Fitting a nanobody to a hemerythrin-like protein

One glutamate on a target helix meets both a tyrosine and an arginine of the starting nanobody. It belongs to an acidic face, bordered by leucines, on a Campylobacterota protein containing a hemerythrin-like metal-binding domain.

Target: MEFYMIELNTIPLVPIDSMNETHLEEVEIINTLLTQLQAKADFVVISKTFEELLEHMQEHFATEEKMMQDAHYPSFRMHKADHDKVLNETRYAEMEWRNRKEIDALKAYFEEEILTWLDQHIKAMDTPMADFLGTKHARYGL

Starting nanobody: QVQLVESGGGLVQAGGSLRLSCAASGSTPNARSRGWYRQAPGKQRELVAAILRTGSAYYADSVKGRFTLSRDNAKNTVYLQMNSLKPEDTAVYYCNVRKKQRYWGQGTQVTVSS

All structures and binding changes here are computed predictions, not observations. Numbering runs sequentially along each chain, without an antibody scheme. Each mutant is built on the current lead, initially the starting nanobody, and compared with it.

1. Problem: Binder CDR2 residue Leu52 rests on target Leu8 and Glu28, and Tyr58 on target Leu8, Asn9, Leu13 and Leu24. Is Leu52Asn with Tyr58His predicted to improve on the lead? Solution: No, it is a step backward, with no reliable placement. Smaller or more polar side chains probably suit the leucines poorly, though neither mutation is isolated.

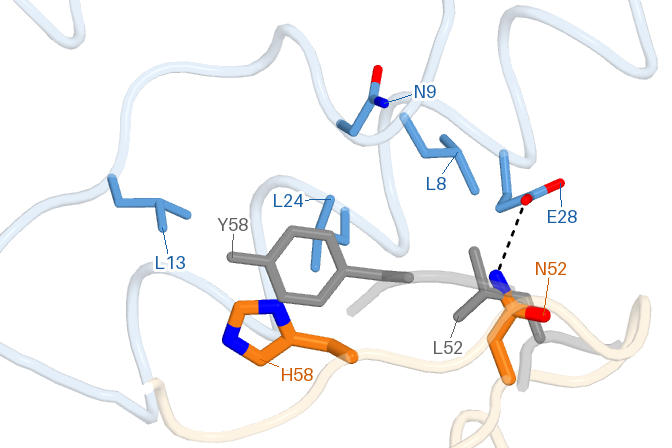
Leu52Asn and Tyr58His beside target Leu8, Asn9, Leu13, Leu24 and Glu28, with old side chains gray, new ones orange and target residues blue. Throughout, dashed lines are the polar contacts of just the one model drawn; some don't hold up in repeat predictions, and the text doesn't count them.

2. Problem: Binder Arg53 forms a salt bridge with target Glu52 and a backbone hydrogen bond to target Glu28. Would Arg53Asn disrupt binding? Solution: Yes, predicted binding suffers and the docking becomes uncertain. Asparagine presumably lacks arginine's reach and charge.

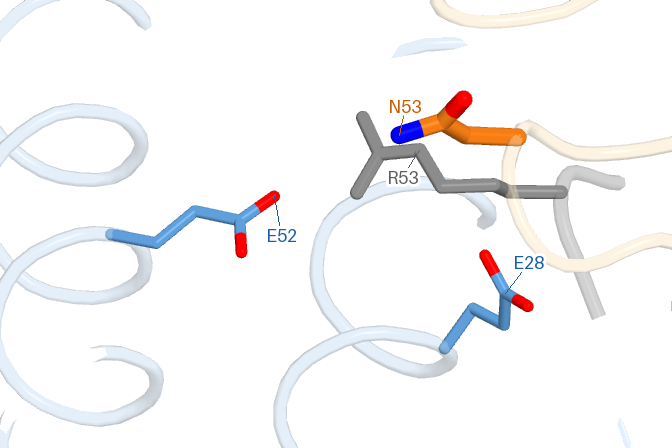
Arg53Asn with target Glu28 and Glu52.

3. Problem: Binder Arg53 pairs with target Glu52, and Arg102 in CDR3 with target Glu21. Do Arg53Lys and Arg102Tyr together weaken or strengthen binding? Solution: They weaken it in the model, which finds no dependable arrangement. Tyrosine cannot form a salt bridge, but the shorter lysine may also contribute.

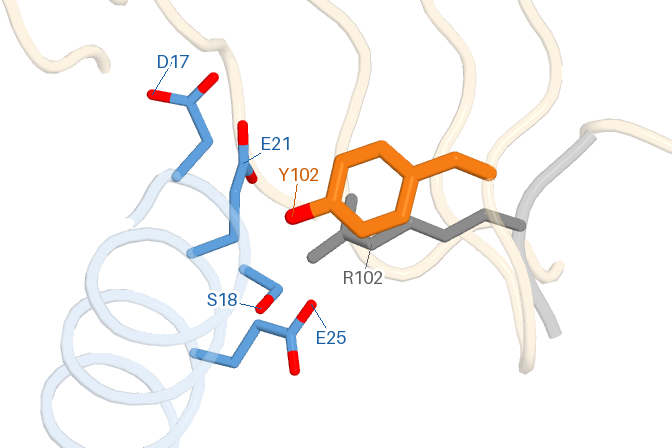
Arg102Tyr near target Asp17, Ser18, Glu21 and Glu25.

4. Problem: Binder Arg32 in CDR1 forms salt bridges with target Glu25 and Glu59, while Leu52 touches target Leu8 and Glu28. With Arg32Tyr and Leu52Ile, would the binder hold more firmly? Solution: Yes, more firmly by prediction, and this becomes the lead. Tyr32 lies against target Glu25, Ile29, Glu52 and His56, while Ile52 keeps only Glu28. Binder Ser33 and Arg98 gain hydrogen bonds to target Glu25 and His56 respectively, although Arg53 and Thr54 lose backbone bonds to target Glu28. Broad ring packing may outweigh the lost salt bridges, but the credit cannot be divided.

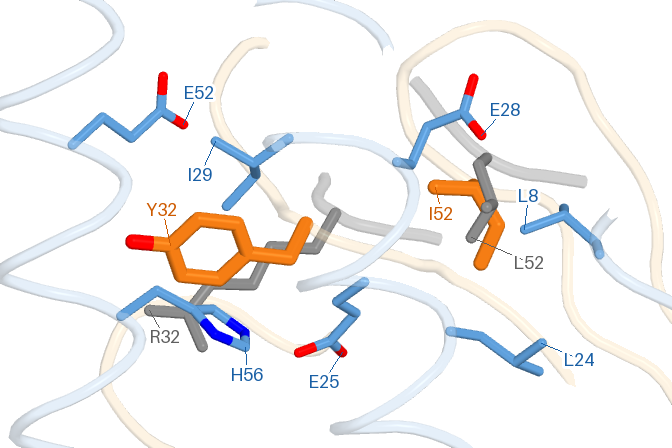
Arg32Tyr and Leu52Ile among target Leu8, Leu24, Glu25, Glu28, Ile29, Glu52 and His56.

5. Problem: Binder Arg53 still pairs with target Glu52, and Lys100 leans on target Glu59. Is Arg53Lys with Lys100Glu a predicted improvement? Solution: No, it falls behind. Neither new residue keeps a lasting contact, and framework residues Tyr37 and Leu47 lose contacts with target Asp17. The acidic surface may repel Glu100, though Lys53 could share the blame.

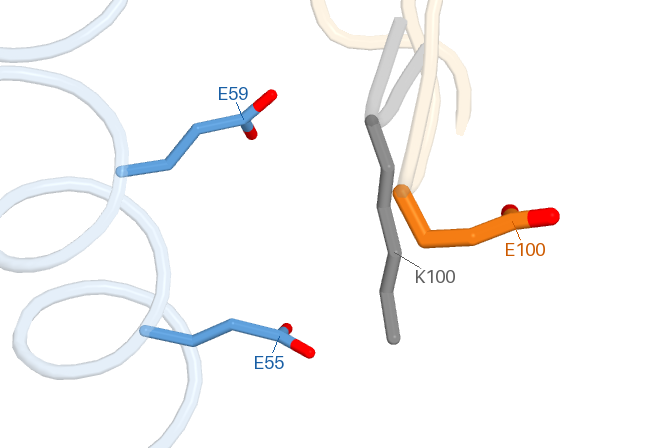
Lys100Glu with target Glu55 and Glu59.

6. Problem: Binder Tyr58 now rests only on target Leu24. Would Tyr58Trp disrupt binding? Solution: No, it greatly enhances predicted binding and is carried forward. Trp58 spans target Leu8, Leu13 and Leu24, so the larger ring probably buries more hydrophobic surface. Elsewhere, binder Asn96 gains a hydrogen bond to target Glu21, and Lys100 a salt bridge with target Glu59.

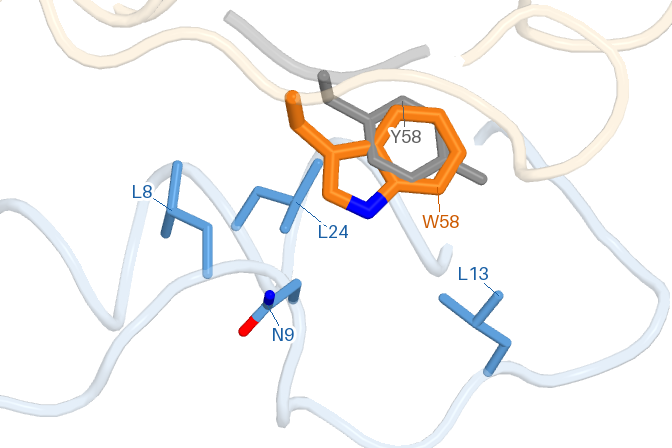
Tyr58Trp beside target Leu8, Asn9, Leu13 and Leu24.

7. Problem: Binder Ala50 grazes target Glu21, and Arg53 pairs with target Glu52. Do Ala50Met and Arg53Lys weaken or strengthen binding? Solution: They are predicted to weaken it. Met50 presses on target Glu21 and Leu24, and Lys53 keeps the salt bridge, but binder Ser33 and Arg102 lose hydrogen bonds to target Glu21 and Thr22 respectively. Methionine may crowd its neighbours, although lysine at 53 has accompanied earlier setbacks too.

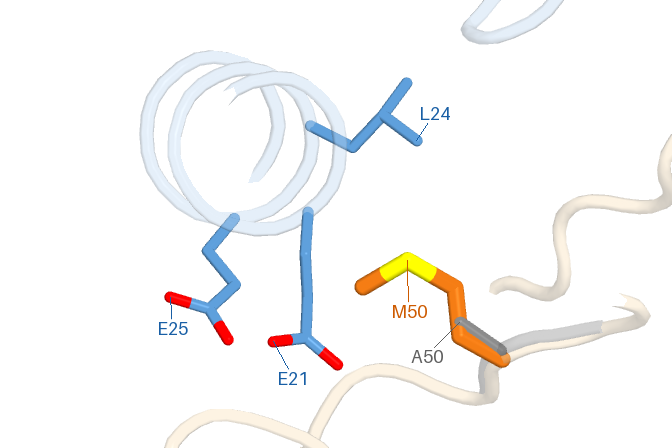
Ala50Met near target Glu21, Leu24 and Glu25.

8. Problem: Binder Arg102 forms a salt bridge with target Glu21 and hydrogen bonds with target Thr22 and the Ser18 backbone. Given Arg102Val, would the binder hold more firmly? Solution: No, far less firmly in the prediction, with no trustworthy binding position. Short, nonpolar valine can make none of those bonds, which likely explains the drop.

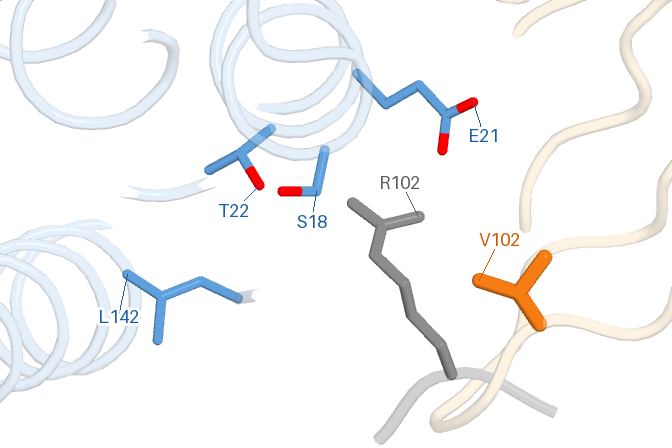
Arg102Val with target Ser18, Glu21, Thr22 and Leu142.

9. Problem: Binder Ala50 brushes target Glu21, and Trp58 covers the three target leucines. Is Ala50His with Trp58Val predicted to be an improvement? Solution: No, it is a large step backward, and the complex is poorly defined. Valine probably leaves the leucines exposed, while histidine may be too bulky at 50.

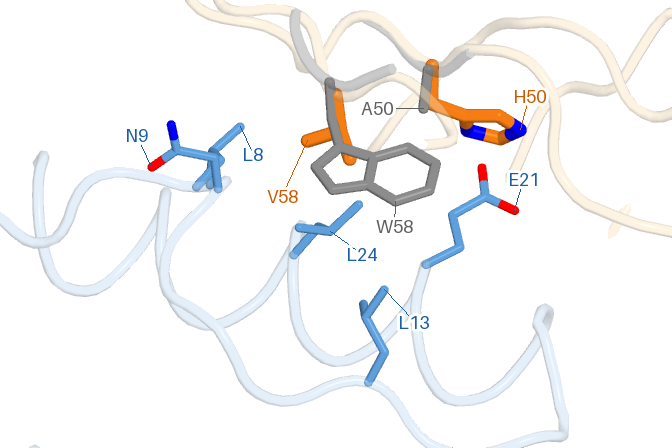
Trp58Val and Ala50His, laid onto the earlier design's pose, near target Leu8, Asn9, Leu13, Glu21 and Leu24.

10. Problem: Binder Tyr32 lies against target Glu25, Ile29 and His56, while Arg98 forms a salt bridge with that glutamate and a hydrogen bond with that histidine. Would Tyr32Asn with Arg98Tyr disrupt binding? Solution: Yes, severely, according to the model, which cannot settle on a placement. Losing ring packing and charge pairing around Glu25 is a plausible cause.

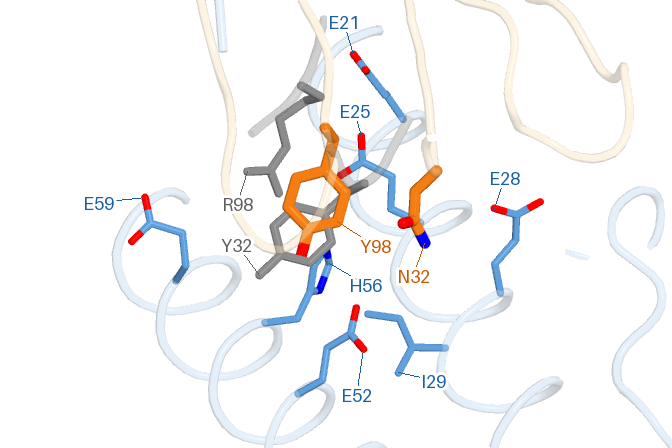
Arg98Tyr and Tyr32Asn among target Glu21, Glu25, Glu28, Ile29, His56 and Glu59.

11. Problem: Binder Lys99 has no persistent target contact. Does Lys99Asp weaken or strengthen binding? Solution: Neither; predicted binding is about steady, and the lead stays. Asp99 also makes no lasting contact, probably why the charge reversal is tolerated, though binder Arg102 loses its hydrogen bond to target Thr22.

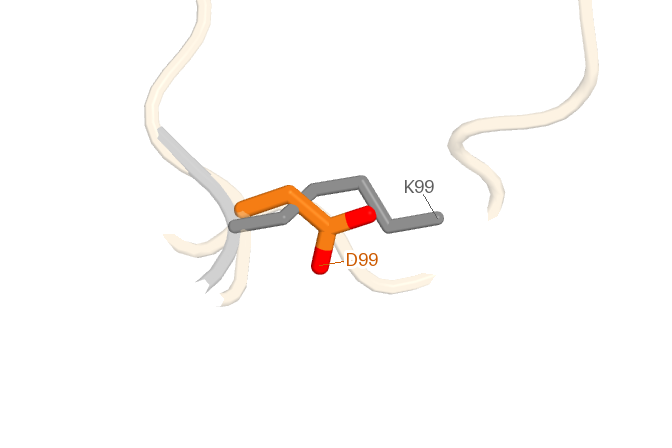
Lys99Asp, with no target residue close enough to draw.

12. Problem: Binder Ile52 rests on target Glu25 and Glu28, and Ala57 skims target Leu8. With Ile52Leu and Ala57Ile, would the binder hold more firmly? Solution: Yes, the computed hold is firmer, making this the lead. The restored Leu52 meets target Leu8, Leu24 and Glu28, while Ile57 makes no stable contact. Binder Thr54 regains its backbone bond to target Glu28 and Lys100 pairs with target Glu55, although some hydrogen bonds disappear elsewhere. Leucine may fit better alongside Trp58, but an indirect effect of Ile57 remains possible.

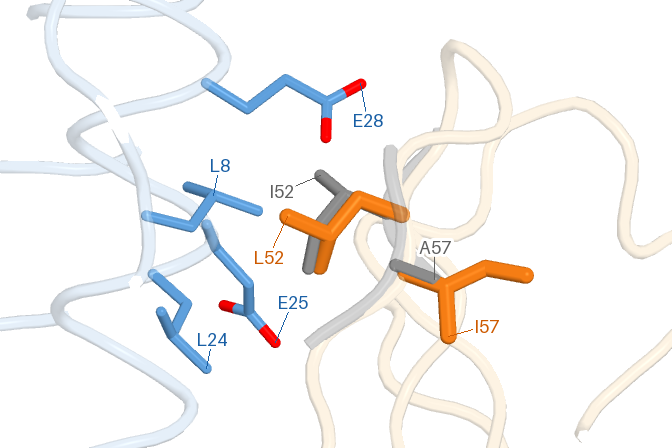
Ile52Leu and Ala57Ile near target Leu8, Leu24, Glu25 and Glu28.

13. Problem: Binder Arg98 lies against target Glu25 and forms a salt bridge with it. Is Arg98Met a predicted improvement? Solution: No, it is much worse, leaving the docking in doubt. Methionine is long and flexible but neutral, suggesting that arginine's charged tip is what matters.

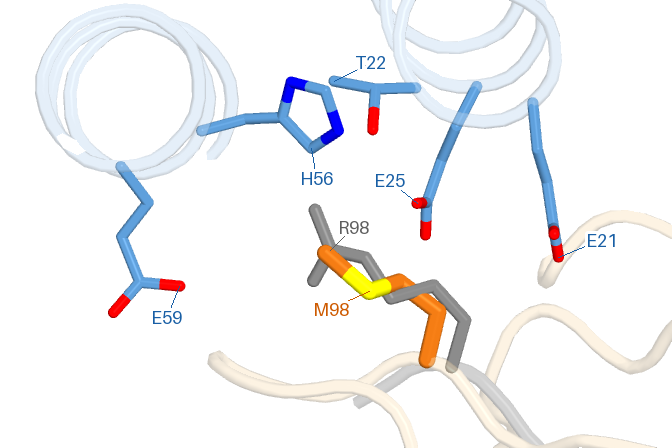
Arg98Met with target Glu21, Thr22, Glu25, His56 and Glu59.

14. Problem: Binder Gln101 has no regular partner on the target. Would Gln101Glu disrupt binding? Solution: No, predicted binding looks about the same, and the lead is unchanged. Glu101 likewise stays clear, presumably limiting repulsion, although binder Lys100 loses its salt bridge with target Glu59.

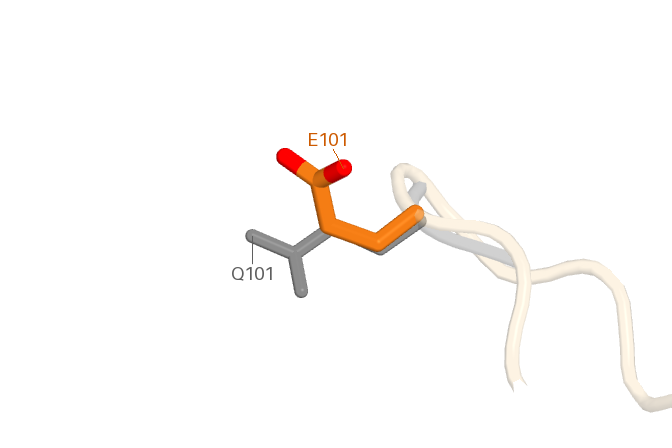
Gln101Glu, with no target residue near enough to show.

15. Problem: Binder Ser33 hydrogen-bonds to target Glu21 and Glu25, and Arg102 pairs with Glu21. Do Ser33Lys and Arg102Asn weaken or strengthen binding? Solution: They sharply weaken predicted binding, and no convincing arrangement emerges. Asparagine gives up the salt bridge, and lysine, despite its complementary charge, may not fit serine's space.

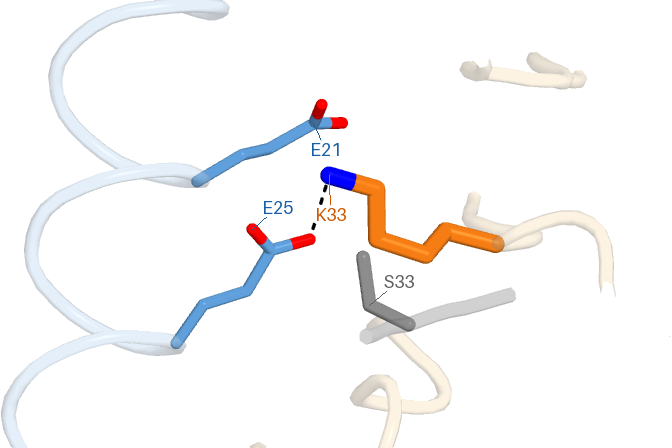
Ser33Lys beside target Glu21 and Glu25.

The best design is mutant 12, which differs from the start by Arg32Tyr, Ala57Ile and Tyr58Trp. It is predicted to bind far better, through a confidently modelled interface.

Final nanobody: QVQLVESGGGLVQAGGSLRLSCAASGSTPNAYSRGWYRQAPGKQRELVAAILRTGSIWYADSVKGRFTLSRDNAKNTVYLQMNSLKPEDTAVYYCNVRKKQRYWGQGTQVTVSS

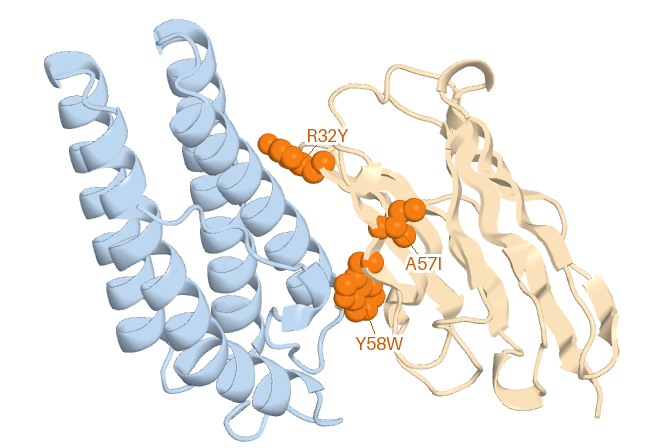
The whole final complex, with the target pale blue, the binder pale orange and side chains that differ from the start as orange spheres.

Against this target, the predictions favor a large aromatic at binder position 58, with Leu52 alongside, over the target's leucine patch. They favor arginines at 102, 98 and 53, facing target Glu21, Glu25 and Glu52 respectively. Less directly, they support Tyr32 against target Ile29 and His56, Lys100 near target Glu55 and Glu59, and small residues at 33 and 50. They disfavor replacing those arginines or shrinking the ring at 58. Added negative charge appears tolerable at 99 or 101, away from the surface, but is best avoided facing the glutamates.